# A nanobody on a Kitasatospora DUF6879 domain, contact by contact

## The starting design and how it sits

The target is a DUF6879 domain-containing protein from Kitasatospora, and the binder is a nanobody, a single antibody domain that grips mainly through three loops, CDR1 to CDR3. A computed interface score, not a laboratory test, stands behind every effect on binding described here, and the structures are modelled too.

Target sequence: MPLRAPDFATLLRGARRTAAHLELRDSYNYTCDAPTVPLIRETVDRGVVLRRARIVAEPLADAMLSAYCAAGESVRWLPRSQASGIALPGKDFWLIDNRLVLFHWYTDNGAWAGHHFTGDPGAVKLCSAAFEAVWTRSLPHRSLLARPS

Starting nanobody sequence: QVQLVESGGGSVQAGGSLRLSCAASGNTSGIIVYGWFRQGPGKEREGVASIVTLSGSTYYTDSVKGRFTISQDNAKNTIYLQMNSLKPEDTAMYFCAGLRRITNDEITASDVHYWGRGTQVTVSS

This is the structural model for those sequences.
Amino acid sequence: MPLRAPDFATLLRGARRTAAHLELRDSYNYTCDAPTVPLIRETVDRGVVLRRARIVAEPLADAMLSAYCAAGESVRWLPRSQASGIALPGKDFWLIDNRLVLFHWYTDNGAWAGHHFTGDPGAVKLCSAAFEAVWTRSLPHRSLLARPS
Amino acid sequence: QVQLVESGGGSVQAGGSLRLSCAASGNTSGIIVYGWFRQGPGKEREGVASIVTLSGSTYYTDSVKGRFTISQDNAKNTIYLQMNSLKPEDTAMYFCAGLRRITNDEITASDVHYWGRGTQVTVSS
């Protein structure tokens, strides 16, 4: 008889201090039952510091990045050409409270395909170092919207 | 290396209560879920309750919902199962479980990374 496993929304609602999200794709299909802007807003309203970094081939406007900003995330981006030399874990991830990692991946069309949770200290350390290396090199989302012509 | 040691089992009349404890020791920092499983005579081991270490969120199998409560004391590195309104059907060996990783929407015995030795609960009618 199986027990129900915790889902992402439950884990994010349990965040107490920080949540960091590294995104590795140029684009995502937002039509699935992925976590929504209201969940992010609830989490920020509890005083949790949320940061999102996306590594992209070229700067493109993305309405969902604007929505995440409006919900209270700090959102940044890094050109993929400038990510050389950063050890990346190969999948998108959420790092919650520097103690829990949710790795997740997508179909070719950018729809949510799966995930797993781990508290492994090695995975936490890798993800923390990768996120901070991207973050310190990245630019605010506002710079994407103000891109020169 | 993780050790899980259960205690608090015993015999009780139907309608009674018991509290199980599971003391966790060793390198427990990688454990993200603790759970209780049970195995009755001639049956497969089944999940009873689980708790997410970071958030404290709890999950229960339907047959114990409303009667059993899983909890944790992080300072003592101990997980509890409060069992109220016990029924003869609850008679089983109860095992503490630790999971380092979750990759499915459900948790089964095959997902468990660390097992305790078990503690017997016997409920007489």
């Amino acid at each position: 008889m199986p027990l129900r496993a915790p889902d992402f929304a439950t884990l994010l609602r349990g965040a107490r201090r920080t949540a960091a999200h590294l995104e590795l794709r140029d684009s995502y299909n937002y039509t699935c039952d992925a976590p929504t802007v209201p969940l992010i807003r609830e989490t920020v309203d509890r005083g949790v510091v949320l940061r999102r970094a996306r590594i992209v081939a070229e700067p493109l406007a993305d309405a969902m990045l604007s929505a995440y900003c409006a919900a209270g995330e700090s959102v940044r981006w890094l050109p993929r050409s400038q990510a050389s030399g950063i050890a990346l874990p190969g999948k998108d991830f959420w790092l919650i409270d520097n103690r829990l990692v949710l790795f997740h991946w997508y179909t070719d069309n950018g729809a949510w395909a799966g995930h797993h949770f781990t508290g492994d200290p090695g995975a936490v350390k890798l993800c923390s170092a990768a996120f901070e290396a991207v973050w310190t090199r990245s630019l605010p989302h506002r710079s994407l919207l103000a891109r020169p012509s | 290396q993780v050790q899980l040691v259960e205690s608090g089992g015993g015999s009780v009349q139907a309608g009674g209560s018991l509290r199980l404890s599971c003391a966790a020791s060793g390198n427990t920092s990688g454990i993200i879920v603790y759970g209780w499983f049970r195995q009755g005579p001639g049956k497969e081991r089944e999940g009873v309750a689980s708790i997410v270490t970071l958030s404290g969120s709890t999950y229960y199998t339907d047959s114990v919902k409303g009667r059993f409560t899983i909890s944790q004391d992080n300072a003592k590195n101990t997980i509890y199962l409060q069992m109220n309104s016990l029924k003869p059907e609850d008679t089983a060996m109860y095992f503490c479980a630790g999971l380092r990783r979750i990759t499915n929407d459900e948790i089964t015995a095959s997902d468990v990374h660390y097992w305790g030795r078990g503690t017997q609960v016997t409920v007489s009618s």

Residues are numbered sequentially along each chain, not by an antibody scheme.

In the model, the nanobody sits over the target's N-terminal stretch, Met1 to Pro6, and the neighboring strands around Arg99 to Leu100 and His115 to Thr118. CDR3 does much of the work. Its Ile102, Asp105 and Ile107 form backbone-to-backbone hydrogen bonds with the target's Phe117, Ala5 and Leu3, while its Arg100 makes a salt bridge with the target's Asp120. In CDR1, Ile32 rests on the target's Leu100, Phe117 and Thr118. In CDR2, Tyr59 covers the target's Arg4, Ala5 and Pro6, and Leu54 lies against Arg99 and Leu100.

## Where CDR3 and CDR1 meet the Gly119 loop

The first step makes one edit, R100Y, in CDR3. The new design ranks better and becomes the best design so far. Arg100 had paired its positive charge with the target's Asp120. Tyr100 gives up that salt bridge, but its backbone now hydrogen-bonds to the target's Thr118 and Gly119. Those backbone bonds may make up for the lost charge pair, though they don't show what the tyrosine ring itself contributes.

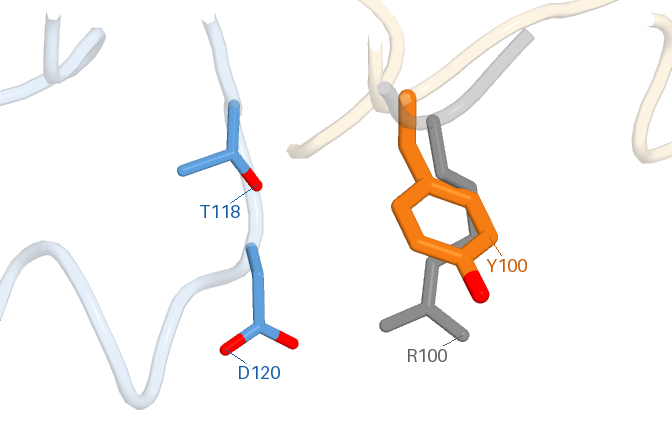
R100Y, with the old side chain in gray, the new one in orange and the target's Thr118 and Asp120 in blue. Each close-up shows one of several predicted models, with close polar atoms joined by dashes; some don't hold up in repeat predictions, and the text doesn't count them.

The next step pairs G30N in CDR1 with T108V in CDR3. The pair ranks worse, so Gly30 and Thr108 stay. Gly30 had only marginal contact with the target's Gly119 and Asp120, whereas Asn30 rests on Pro121. Val108 keeps the contact with the target's Pro2 that Thr108 had. One possible reason is that a polar side chain gains little from a proline, but the two edits can't be separated.

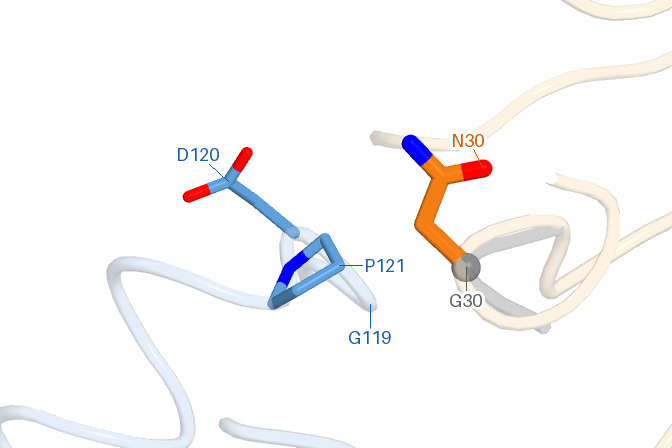
G30N beside the target's Gly119, Asp120 and Pro121.

## The apolar patch around Pro6

This step combines V33L in CDR1 with Y59L in CDR2. The design is more likely to bind, by the model, and both leucines are carried forward. Val33 had grazed the target's Pro6, and Leu33 now sits firmly against it. Tyr59 had covered Arg4 and Pro6, while Leu59 covers Ala5 and Pro6. Nearby, the nanobody's Thr61 gains contact with the target's Leu3. Aliphatic side chains probably suit this greasy surface, but the step doesn't show which leucine matters more.

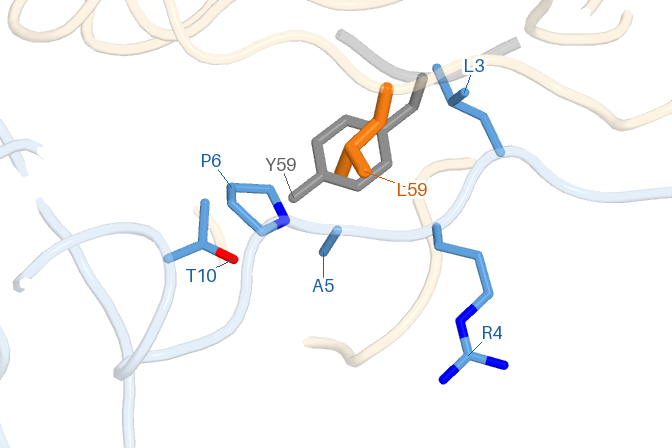
Y59L with the target's Leu3, Arg4, Ala5, Pro6 and Thr10.

Three edits come next: S55E in CDR2, with I102L and D105A in CDR3. Together they are predicted to be severely damaging, and none is kept. Before the change, Ser55 touched the target's Gly14, Ile102 packed against Pro6 and Phe117 while pairing with Phe117 through the backbone, and Asp105 paired with Ala5 in the same way. Afterward, the model can't place the three new residues with confidence, so there are no reliable new contacts to compare and no way to single out a culprit.

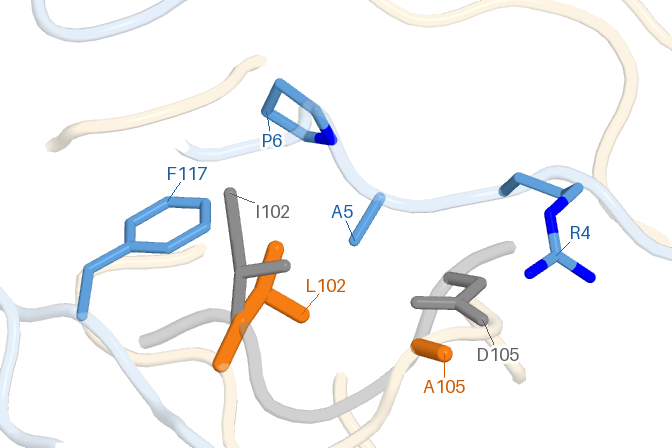
I102L and D105A with the target's Arg4, Ala5, Pro6 and Phe117.

## CDR2 position 54 and its surroundings

Now L54W in CDR2 is tried with N104V in CDR3. The result is tolerated, by the model, with no real change in rank, and the best design so far stands. Leu54 had been lying against the target's Asp97 and Arg99. Trp54 turns to Leu11, Gly14 and Leu100 instead. Position 104 only grazes Ala5 either way. Meanwhile, the nanobody's Val52 loses Leu11, and Leu59 loses Ala5 and Pro6. The new aromatic contacts may simply be offset by these losses.

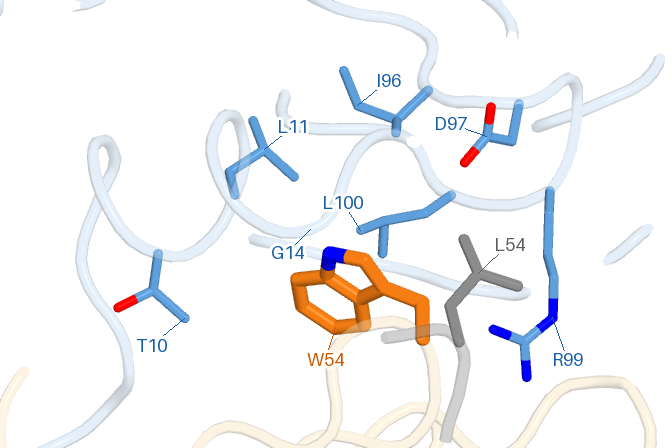
L54W among the target's Thr10, Leu11, Gly14, Ile96, Asp97, Arg99 and Leu100.

## Polar and charged swaps in the loops

The following step joins G30K in CDR1 to Y100R in CDR3, and it is computed to be unfavorable; Gly30 and Tyr100 remain. Lys30 makes only slight contact with the target's Gly119 and Pro121, much as glycine did. Arg100 keeps the backbone pairing with Gly119 but loses the backbone bond to Thr118, and the salt bridge of the starting arginine doesn't reappear. The nanobody's Arg101 also lets go of His116. Two added positive charges with no partner may explain the drop.

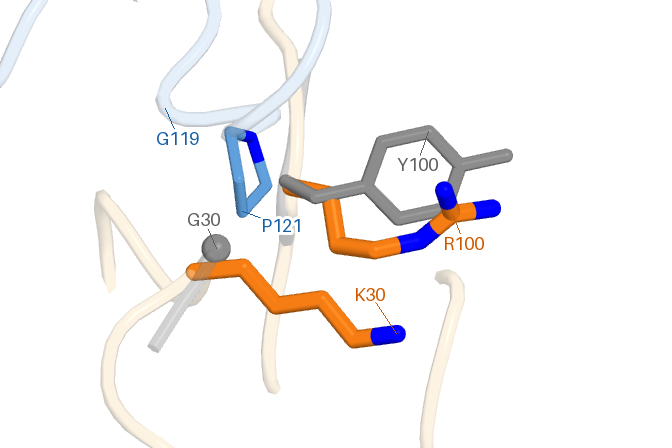
Y100R and G30K near the target's Gly119 and Pro121.

S50K in CDR2 is then combined with Y100N and R101N in CDR3. This trio ranks far worse and is dropped. Viewed singly, some contacts look richer: Lys50 packs on the target's Leu3 and hydrogen-bonds to the backbone of Arg4, and Asn101 bonds to His116 and Thr118. But Asn100 loses the backbone pairing with Gly119, and the nanobody's Leu33, Val52 and Leu59 lose contacts with Pro6, Leu11 and Ala5 respectively. New polar bonds perhaps don't repay that lost apolar contact.

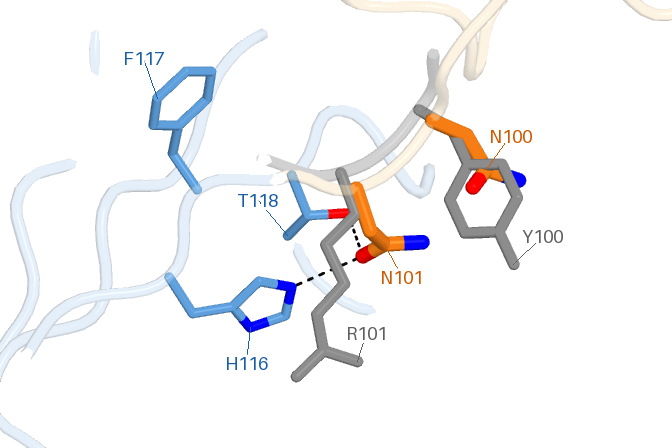
Y100N and R101N with the target's His116, Phe117 and Thr118.

## The length of CDR3, from Pro2 to Thr118

Two CDR3 edits come together here, Y100L and E106Y. They leave the predicted ranking about level, so neither is adopted. Leu100 loses both backbone bonds, to the target's Thr118 and Gly119, and only brushes that area. Arg101 loses His116. At the other end of the loop, Tyr106 keeps the contact Glu106 had with Pro2 and adds Arg4. A gain at 106 could be masking a loss at 100, but the pair can't settle it.

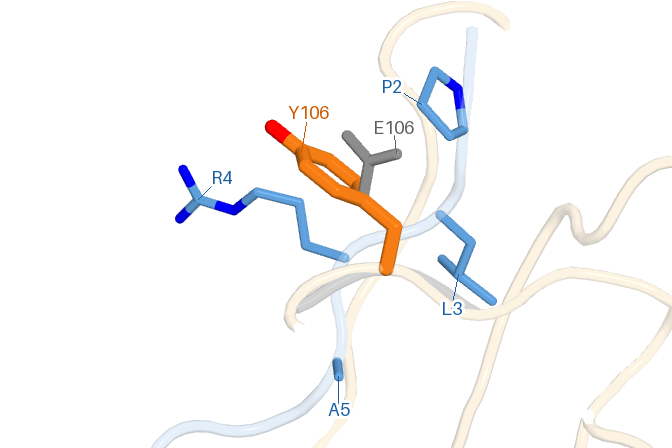
E106Y with the target's Pro2, Leu3, Arg4 and Ala5.

S29T in CDR1 is next tried alongside I102H and T103N in CDR3. The combination is inferior by the score, and the best design so far is unchanged. His102 keeps its backbone pairing with the target's Phe117 and still packs on it, but it gives up Pro6. Asn103 stays on His116, as Thr103 did, and Thr29 has only slight contacts. A more polar side chain at 102 may fit this apolar spot less well, though the edits were made together.

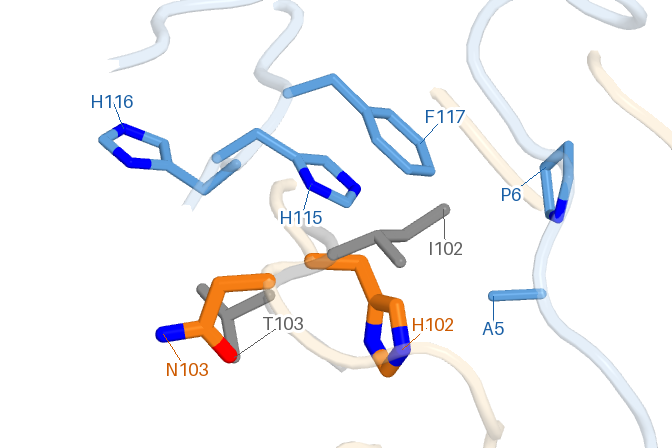
I102H and T103N with the target's Ala5, Pro6, His115, His116 and Phe117.

## CDR2 and CDR3 changed together

L54F in CDR2 and D105E in CDR3 make the next pair. It scores level with its parent and isn't carried forward. Phe54 leaves the target's Asp97 and Arg99 for Leu11 and Leu100, much as tryptophan did. Glu105 keeps the backbone pairing with Ala5, which doesn't depend on the side chain. One set of apolar contacts seems to have replaced another of similar worth.

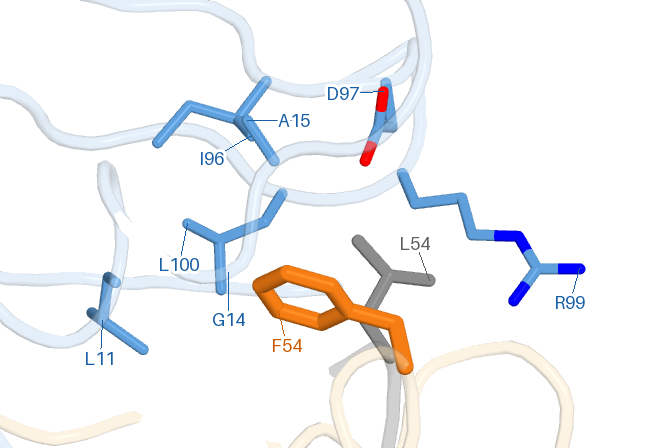
L54F among the target's Leu11, Gly14, Ala15, Ile96, Asp97, Arg99 and Leu100.

In the next step, S50T and L54V in CDR2 accompany E106Y in CDR3. By the model, this design is neither more nor less likely to bind, and it is set aside. Thr50 now packs on the target's Leu3, while Thr61 loses that same residue. Val54, smaller than leucine, keeps Arg99 but not Asp97. Tyr106 holds Pro2 and both packs on and hydrogen-bonds to Arg4. Gains and losses again appear to balance.

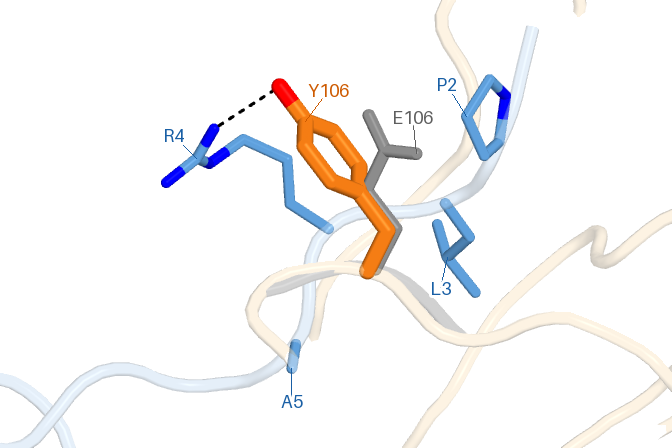
E106Y with the target's Pro2, Leu3, Arg4 and Ala5.

Another trio follows: L54D in CDR2, with T103N and E106F in CDR3. It is predicted to be advantageous, and all three edits enter the best design so far. Asp54 forms a salt bridge with the target's Arg99, packs on it, and makes a backbone hydrogen bond to Arg16. Asn103 keeps Thr103's contact with His116. Phe106 covers Pro2, as Glu106 did, and adds Arg4. Opposite charges at 54 and Arg99 offer a likely reason, but the share of each edit is unknown.

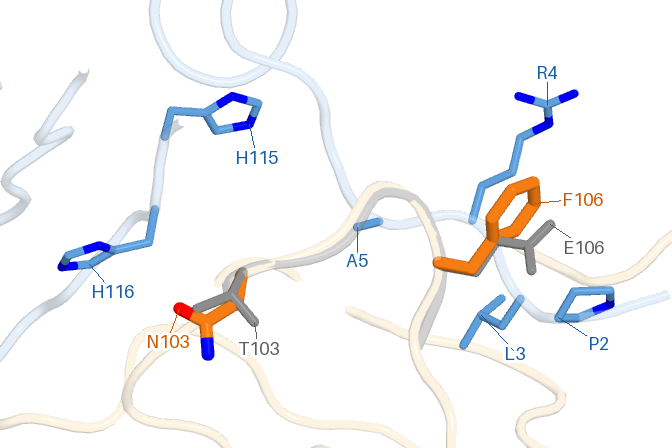
E106F and T103N with the target's Pro2, Leu3, Arg4, Ala5, His115 and His116.

D54E and S57N in CDR2 are now joined by D105Y in CDR3. The result ranks far worse, and the previous residues are retained. The contacts hardly explain so large a fall. Glu54 keeps the salt bridge with the target's Arg99 and the backbone bond to Arg16. Asn57 gains Thr10, and Tyr105 keeps its backbone pairing with Ala5 while adding His115. The one listed loss is the backbone hydrogen bond from the nanobody's Ser29 to Arg99.

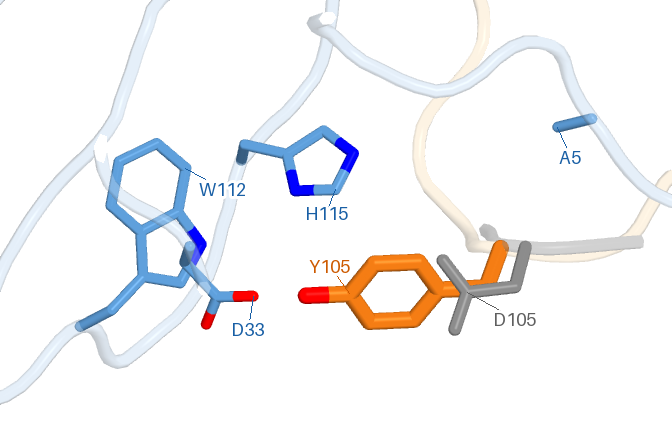
D105Y with the target's Ala5, Asp33, Trp112 and His115.

## The Pro6 patch and its neighbors

L33R in CDR1 comes with I102L and I107V in CDR3. This combination is computed to be highly unfavorable and goes no further. Leu33 had packed on the target's Pro6, Ile102 on Pro6 and Phe117, and Ile107 on Ala5, with backbone pairings from Ile102 to Phe117 and from Ile107 to Leu3. The model offers no trustworthy placement for the replacements. A positive charge at 33 is a plausible problem on an apolar patch, but the other edits may share the blame.

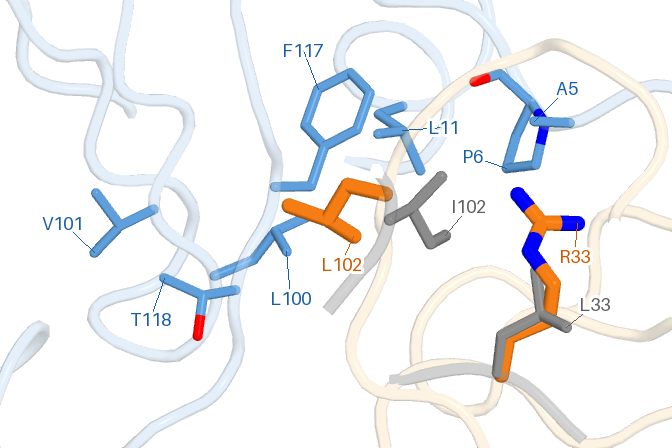
I102L and L33R laid onto the earlier design's pose, with the target's Ala5, Pro6, Leu11, Leu100, Val101, Phe117 and Thr118.

A single CDR3 edit, R101D, is tested alone. It is predicted to be tolerated, with no meaningful shift, so Arg101 stays. The arginine packs on the target's His116 and Thr118. The aspartate hydrogen-bonds to both and still packs on His116. Reversing the charge seems to matter little here, perhaps because polar contacts replace the lost packing.

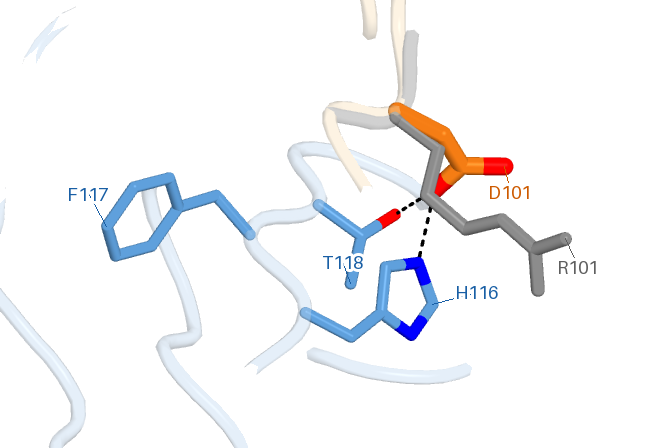
R101D with the target's His116, Phe117 and Thr118.

L33F in CDR1 is paired with S57A in CDR2. The pair ranks far worse, and Leu33 and Ser57 are kept. Phe33 still packs on the target's Pro6, and position 57 only skims Thr10 before and after. The contacts therefore don't account for the result. The bulk of phenylalanine is one suspect, but S57A was not tested separately.

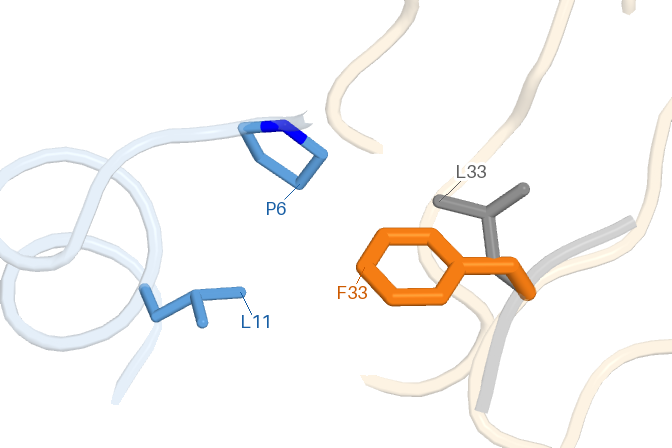
L33F with the target's Pro6 and Leu11.

Finally, S29T and L33I are made together in CDR1. They score about the same as the best design so far, which is left as it was. Thr29 keeps the backbone hydrogen bond to the target's Arg99, and Ile33 keeps the packing on Pro6. Both swaps are close in size and character to what they replace, which fits the small effect.

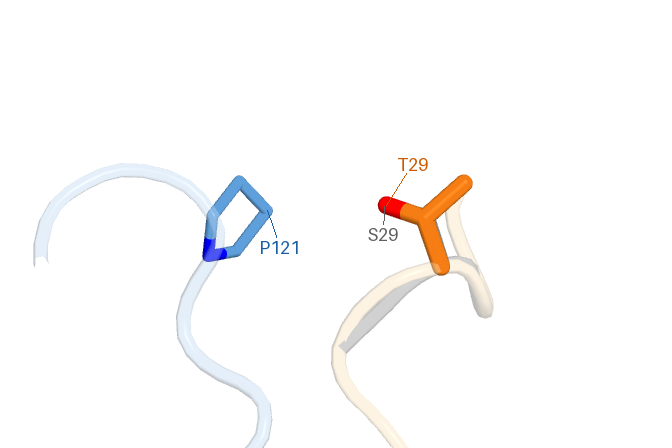
S29T near the target's Pro121.

## The overall best design

The best design overall is the one carrying R100Y, V33L, Y59L, L54D, T103N and E106F. It ranks far better than the starting nanobody, and its interface is modelled with confidence.

Final nanobody sequence: QVQLVESGGGSVQAGGSLRLSCAASGNTSGIILYGWFRQGPGKEREGVASIVTDSGSTLYTDSVKGRFTISQDNAKNTIYLQMNSLKPEDTAMYFCAGLYRINNDFITASDVHYWGRGTQVTVSS

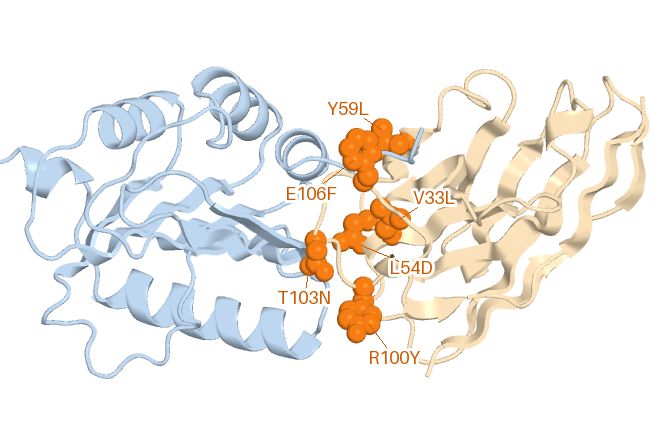
The whole final complex, with the target in pale blue, the binder in pale orange and the side chains that differ from the start as orange spheres.

## What this target wants from a binder

The predictions favor an apolar cover over the target's Pro6. Leucine or isoleucine serves at position 33, and leucine at 59. Arginine and phenylalanine at 33 both appear only in strongly disfavored combinations, so they are best avoided, with some doubt.

At 54, an aspartate facing Arg99 belongs to the best design, while leucine, valine, phenylalanine and tryptophan all give workable but lower-ranked designs. Glutamate keeps the same contacts yet falls in a poor trio, so the acid's exact size may matter.

In CDR3, the backbone pairings of 102, 105 and 107 with Phe117, Ala5 and Leu3 run through the final interface. Isoleucine is the safer choice at 102 and 107. At 105, aspartate is favored and glutamate looks tolerable. Keeping these pairings is not enough by itself, since some poorly ranked designs keep them too.

An aromatic residue at 106 can reach both Pro2 and Arg4, and phenylalanine is the one in the best design. Tyrosine is favored at 100, and position 101 accepts a change of charge. At 30, glycine is the cautious choice, because asparagine and lysine each came in a pair that ranked worse. Whether any of these designs truly binds remains unknown until it is measured.